The starting design is a 72-residue minibinder that lays its second and third helices against a response regulator receiver from Cytophagales.

Target sequence: MTSKVILLVDDDPLFLMLTRKLLEDQTYLQRIDVLSSAEELIRYFQELRATGASFPHAVFIDIDMPLMSGLELAEQIHADFLRQQPQTKLFILSSSISQRDRQTAENLQSVAGYMEKPLLPDKLKEALGMEKRQPGDRDFINRPAKHHWLPF

Starting design: MDEWDEVEEELEQLIKHFSPGDPELREVIEQILKEFRKLRREAEKSGSEEAKRRVRRFIRRYLAIVRYIAER

Predicted structure:
């Protein structure tokens, strides 16, 4: 069984602490890394690239980050760091699911899922490909992106 | 009103539940209750739907996590 590393990006320290508490009994997790800003996230990946260290298996980005949307941040991180890291999946977390944001996320190749907080153990397992669930009508996890054409 | 009273009572009971066993979690739940009371007062004072939505979002964000931890 492969030990998993996940990364949480959220400017809410109560959410970060509670989520670590919520997930502490998941023995397949090697480590939960937490970051509180877009700047920290960029530095995190710059260090991984510079040192050749392993990338996390999943990244969960809060949609309501200061100064830019988590969707915009996910696009930037994917473009700058993750195109050559197919094992790393990006997910957007939201306190309040919206159809506009879901539709935007579904149209982004960089986003593997759009999920409501909290990050419950069964949702985490689904995101990591360890379990399958029936699709929700308001969120999605690991669905193929919808596109009408291929760029090539 | 009655729903938000029930949330405060539940948080107070959870604080007592975790006091002897997990002081770090107790302190976080105390912060959650303090912030909930602040948001509740703002919603009751203003009556605005925006303020009420902030209260409901706060409940969804934190209470589900705390309940899950308490039930395991």
């Amino acid at each position: 069984m492969t030990s998993k590393v996940i990364l949480l990006v959220d400017d809410d320290p109560l959410f970060l602490m509670l989520t670590r508490k919520l997930l502490e009994d998941q023995t397949y997790l090697q480590r939960i890394d937490v970051l509180s800003s877009a700047e920290e996230l960029i530095r995190y990946f710059q260090e991984l690239r510079a040192t050749g260290a392993s990338f996390p298996h999943a990244v969960f980005i809060d949609i309501d980050m200061p100064l830019m949307s988590g969707l915009e941040l996910a696009e930037q991180i994917h473009a700058d760091f993750l195109r050559q890291q197919p094992q790393t999946k990006l997910f957007i977390l939201s306190s309040s699911i919206s159809q506009r944001d879901r539709q935007t996320a579904e149209n982004l190749q960089s986003v593997a899922g759009y999920m409501e907080k909290p990050l419950l153990p069964d949702k985490l397992k689904e995101a990591l490909g360890m379990e399958k669930r029936q699709p929700g009508d308001r969120d999605f996890i690991n669905r193929p992106a919808k596109h009408h054409w291929l760029p090539f | 009103m009655d729903e938000w009273d029930e949330v405060e009572e539940e948080l107070e009971q959870l604080i007592k539940h975790f006091s002897p066993g997990d002081p770090e979690l107790r302190e976080v739940i105390e912060q959650i209750l303090k912030e909930f009371r602040k948001l509740r007062r703002e919603a009751e004072k203003s009556g605005s739907e925006e303020a009420k939505r902030r209260v409901r979002r706060f409940i969804r964000r934190y209470l589900a996590i705390v309940r899950y931890i308490a039930e395991r």

Binder V28, I32, Y62, I65, V66 and I69 cover a largely hydrophobic helical patch that includes target L14, F15, M17, L18 and L22, while binder Y68 reaches target L120 and P121. Salt bridges join binder D22 to target K21, binder R61 to target D12, and binder R72 to target E24 and D25. All structures and effects on binding here are computed, not measured.

## Mutant 1

V28W, R57K and Y62F: predicted binding holds about steady versus the starting design. W28 adds contacts with target L14 and K21, and K57 pairs with target D64. F62 keeps its hydrophobic packing but has no hydroxyl to hydrogen-bond with target D12. Gains and losses may cancel, and the starting design remains the current lead.

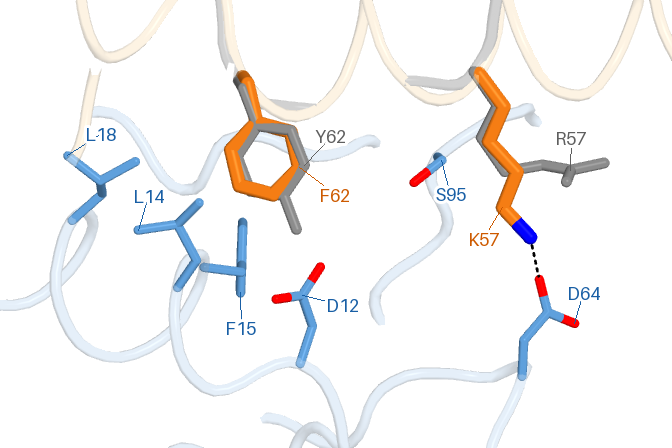
Y62F and R57K by target D12, L14, F15, L18, D64 and S95, with old side chains gray, new ones orange and target residues blue. Only one of the repeated predictions is pictured each time, with dashes for its possible hydrogen bonds; some don't hold up in repeat predictions, and the text doesn't count them.

## Mutant 2

With D22V, R60K and Y62F, predicted affinity falls sharply. No reliable pose emerges, so the new contacts are unknown. Valine cannot form the salt bridge to target K21, nor phenylalanine the hydrogen bond to target D12, and losing both may be costly.

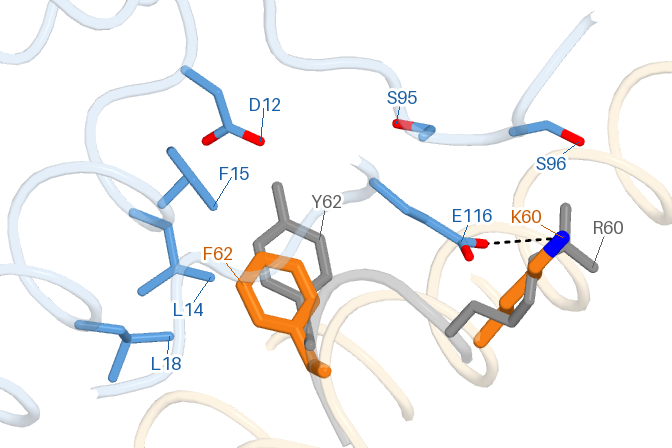
Y62F and R60K, with target D12, L14, F15, L18, S95, S96 and E116.

## Mutant 3

In the Y62H mutant, modelled recognition of the target is better. Histidine keeps the hydrogen bond to target D12 and the packing against L14 and L18, though it leaves F15. Binder Q31 also meets target L14. A smaller polar ring may fit more easily beside the aspartate. This becomes the current lead.

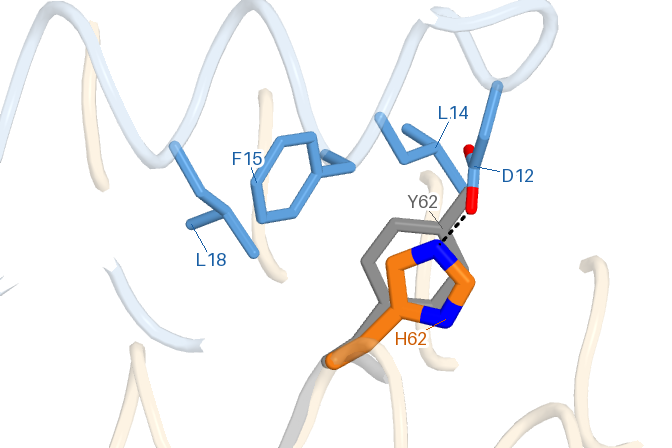
Y62H beside target D12, L14, F15 and L18.

## Mutant 4

E9R is tried; binding holds steady, per the model. This helix 1 position makes no lasting target contact with either charge, which probably explains the indifference. The change is not kept.

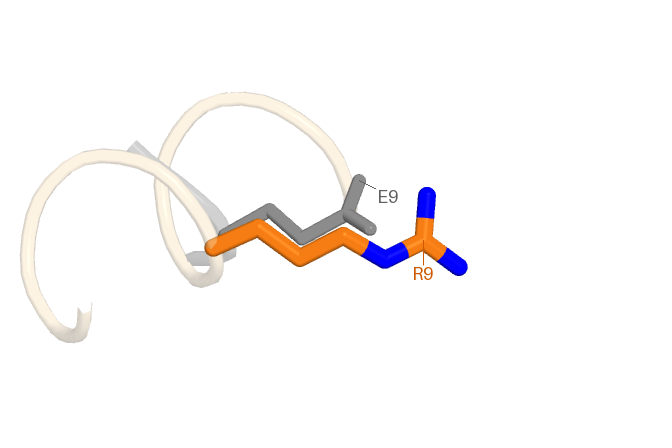
E9R, with no target residue near enough to draw.

## Mutant 5

L14H, K45E and E71A: predicted binding is about level with the current lead, which stays. Binder position 14 lets go of target F152, A71 loses the salt bridge to target K146, and binder position 45 stays out of contact. These links to the target's C-terminal stretch appear dispensable.

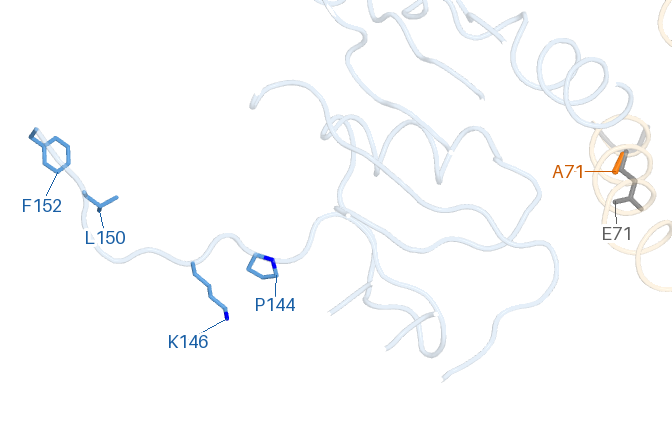
E71A near target P144, K146, L150 and F152.

## Mutant 6

With E24D, L25Q and E71R, computed affinity falls steeply. Binder E24 and L25 hold target K21 by charge and packing, whereas the shorter aspartate and polar glutamine only graze it. R71 loses target K146, as A71 does harmlessly in mutant 5, so the loosened grip on K21 is a likelier cause.

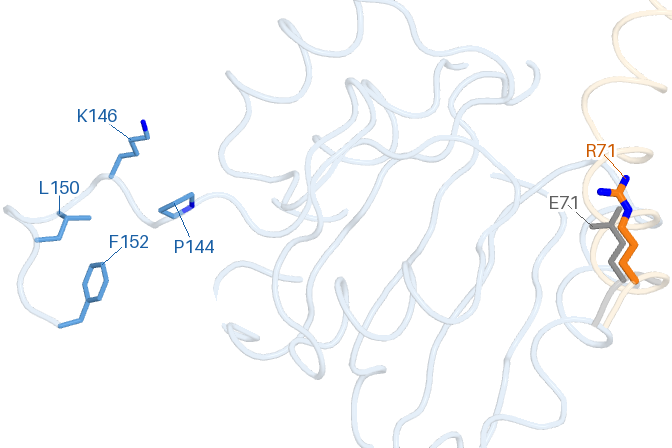
E71R near target P144, K146, L150 and F152.

## Mutant 7

In the E10T, F58Y and Y68F mutant, predicted recognition is much poorer. T10 picks up target W149, but Y58 nearly loses target L14, and F68 keeps target L120 while leaving L22 and P121. The salt bridge from binder E24 to target K21 also goes. Thinner hydrophobic coverage may be responsible, though no change is isolated.

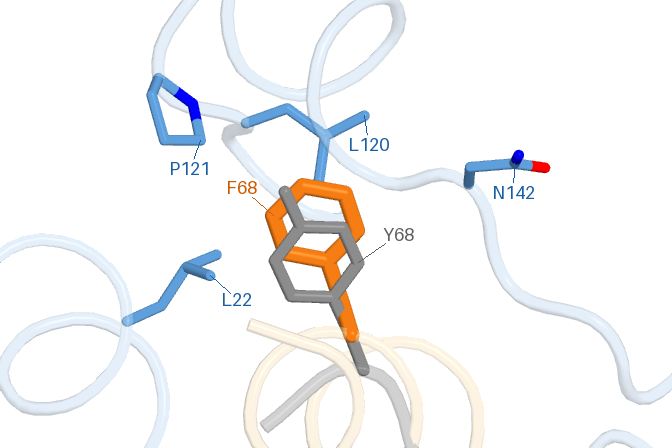
Y68F with target L22, L120, P121 and N142.

## Mutant 8

E71A is tried alone; modelled binding is essentially unchanged. Contact with target K146 disappears, as does the salt bridge from binder R72 to target E24. Neither seems essential, and the current lead stays.

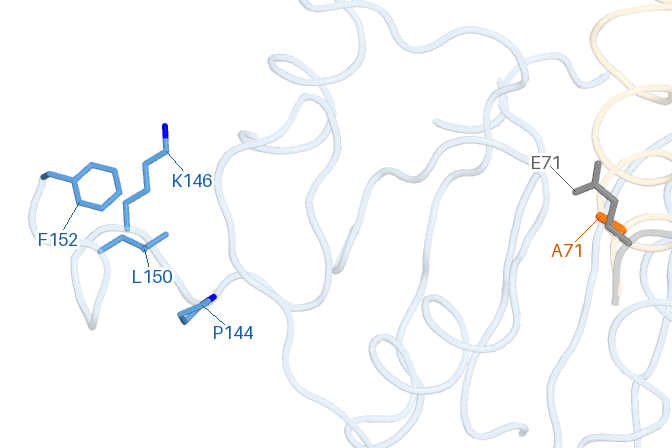
E71A alongside target P144, K146, L150 and F152.

## Mutant 9

I32L and R61V: predicted binding improves over the current lead, and both changes carry forward. L32 still rests on target L14 and L18. R61 pairs with target D12 but sits near the like-charged K117; V61 instead packs against target F15, S95 and K117. The pose shifts, and binder R60 gains a hydrogen bond to the target S95 backbone and a salt bridge to target E116. Trading repulsion for packing plausibly helps, although I32L may contribute.

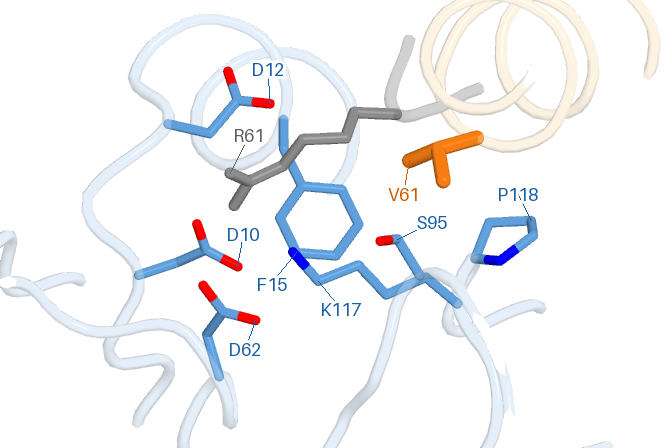
R61V among target D12, F15, S95, K117 and P118.

## Mutant 10

With I65L and Y68A, expected affinity stays about where it was. L65 holds target F15, L18 and P118 but not L22, while A68 touches only target L22. Leucine seems an adequate substitute and the tyrosine ring expendable, but neither change is kept.

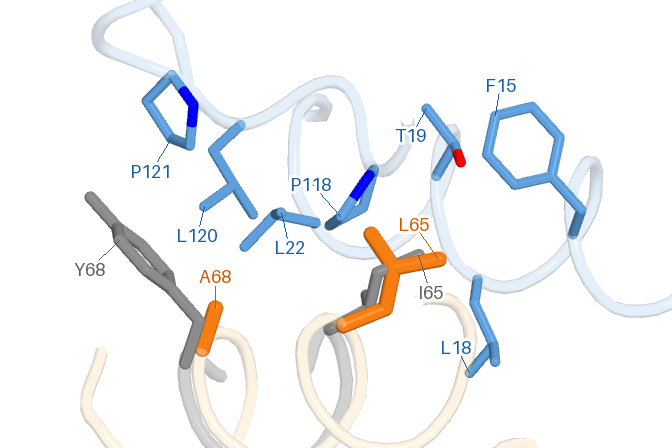
I65L and Y68A facing target F15, L18, L22, P118, L120 and P121.

## Mutant 11

In the V28L, L32V and R57T mutant, computed recognition is better. L28 keeps target M17 and exchanges L18 for K21, V32 retains target L14 and L18, and T57 mostly withdraws from target S95. Binder E24 regains its salt bridge to target K21, and binder F58 returns to target L14. Helix 2 may seat better with its bulk redistributed. All three changes enter the current lead.

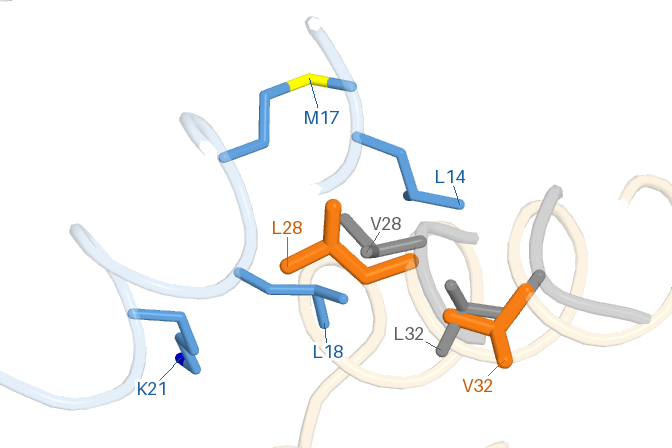
V28L and L32V against target L14, M17, L18 and K21.

## Mutant 12

V61D is tried; binding drops, per the model. Aspartate hydrogen-bonds to target S95 but gives up valine's packing against target F15, S95 and K117. It forms no salt bridge with that lysine, suggesting that this site rewards nonpolar contact over negative charge.

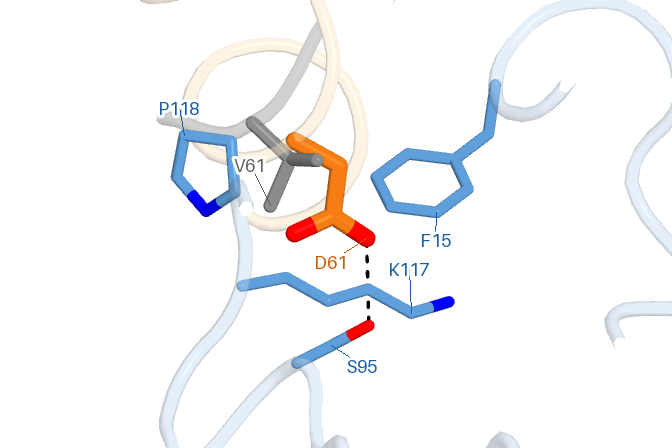
V61D beside target F15, S95, K117 and P118.

## Mutant 13

A64S and Y68A: predicted binding roughly matches the current lead, which stays. Binder position 64 only brushes target P118 either way. A68 again keeps target L22 and loses L120 and P121, so those outer contacts seem to add little.

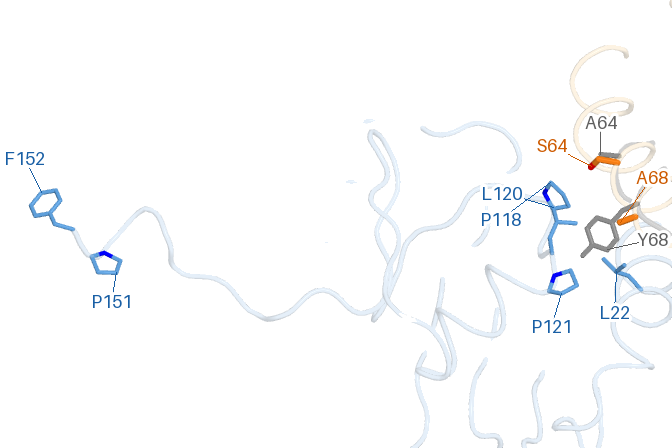
Y68A and A64S near target L22, P118, L120 and P121.

## Mutant 14

With V61L, Y68M and R72L, modelled affinity falls. The pose shifts, L61 swaps target S95 for P118, and binder R60 loses its hydrogen bond to target S95. M68 retains only target L120. L72 forfeits salt bridges to target E24 and D25 and hydrogen bonds to the target backbone at K21 and L22. Any of these losses could matter.

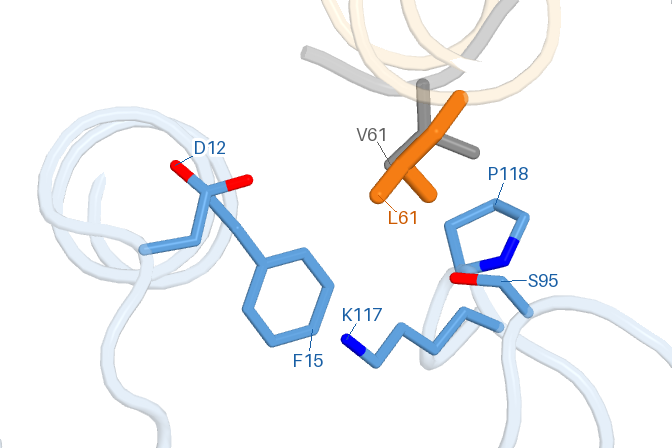
V61L among target D12, F15, S95, K117 and P118.

## Mutant 15

In the Q31L, L63F and I65D mutant, predicted recognition is far poorer. Binder positions 31 and 63 have little or no target contact before or after. I65 nestles among target F15, L18, L22 and P118, of which D65 keeps only L18. A carboxylate in this hydrophobic site is the likeliest cause.

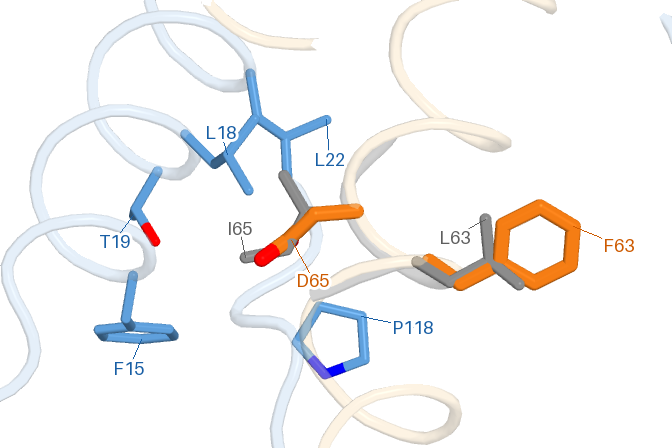
I65D and L63F with target F15, L18, T19, L22 and P118.

## Mutant 16

E24S, V61F and I65T are tried; computed binding drops heavily. S24 replaces a salt bridge to target K21 with a hydrogen bond, bulky F61 packs only against target K117, and T65 merely skims target L18, L22 and P118. Both helix 3 positions lose target F15, so weakened central packing probably contributes.

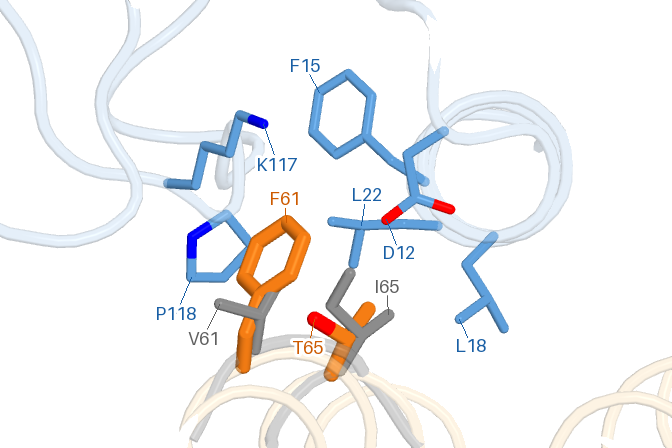
V61F and I65T facing target D12, F15, L18, L22, K117 and P118.

## Final design and target preferences

The best design is mutant 11, predicted to bind far better than the start, with a confidently modelled interface. Its net changes are V28L, I32V, R57T, R61V and Y62H.

Final sequence: MDEWDEVEEELEQLIKHFSPGDPELRELIEQVLKEFRKLRREAEKSGSEEAKRRVRTFIRVHLAIVRYIAER

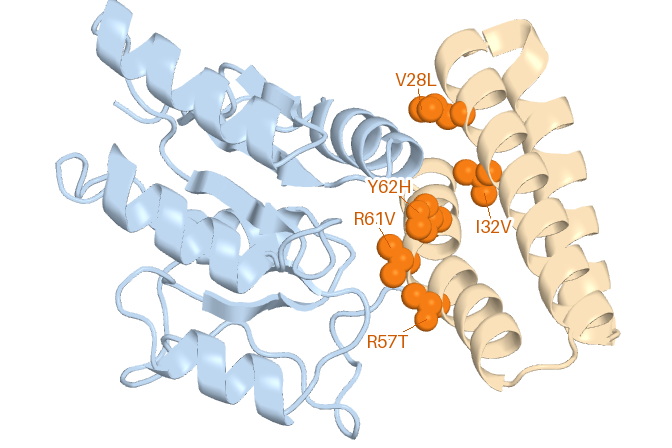
The final complex, with the target pale blue, the binder pale orange and side chains that differ from the start as orange spheres.

The predictions favor a hydrophobic center: isoleucine or leucine at binder position 65 against target F15, L18 and P118, and a compact valine at 61 against target F15 and K117. Binder L28, V32, F58 and I69 cover the rest of the target helix. At binder position 62 they favor histidine, which combines packing with a hydrogen bond to target D12.

Around the rim, the favored design holds target K21 with binder D22, E24 and L25, and meets target E116, E24 and D25 with binder R60 and R72, although these positions change only in combinations. Binder E9, E71 and the Y68 ring appear to matter little, though the tolerated alanine at 68 still touches target L22. The predictions disfavor aspartate at binder position 61 and, on the evidence of combined changes, larger hydrophobic residues there, polar residues at 65, and a loosened hold on target K21.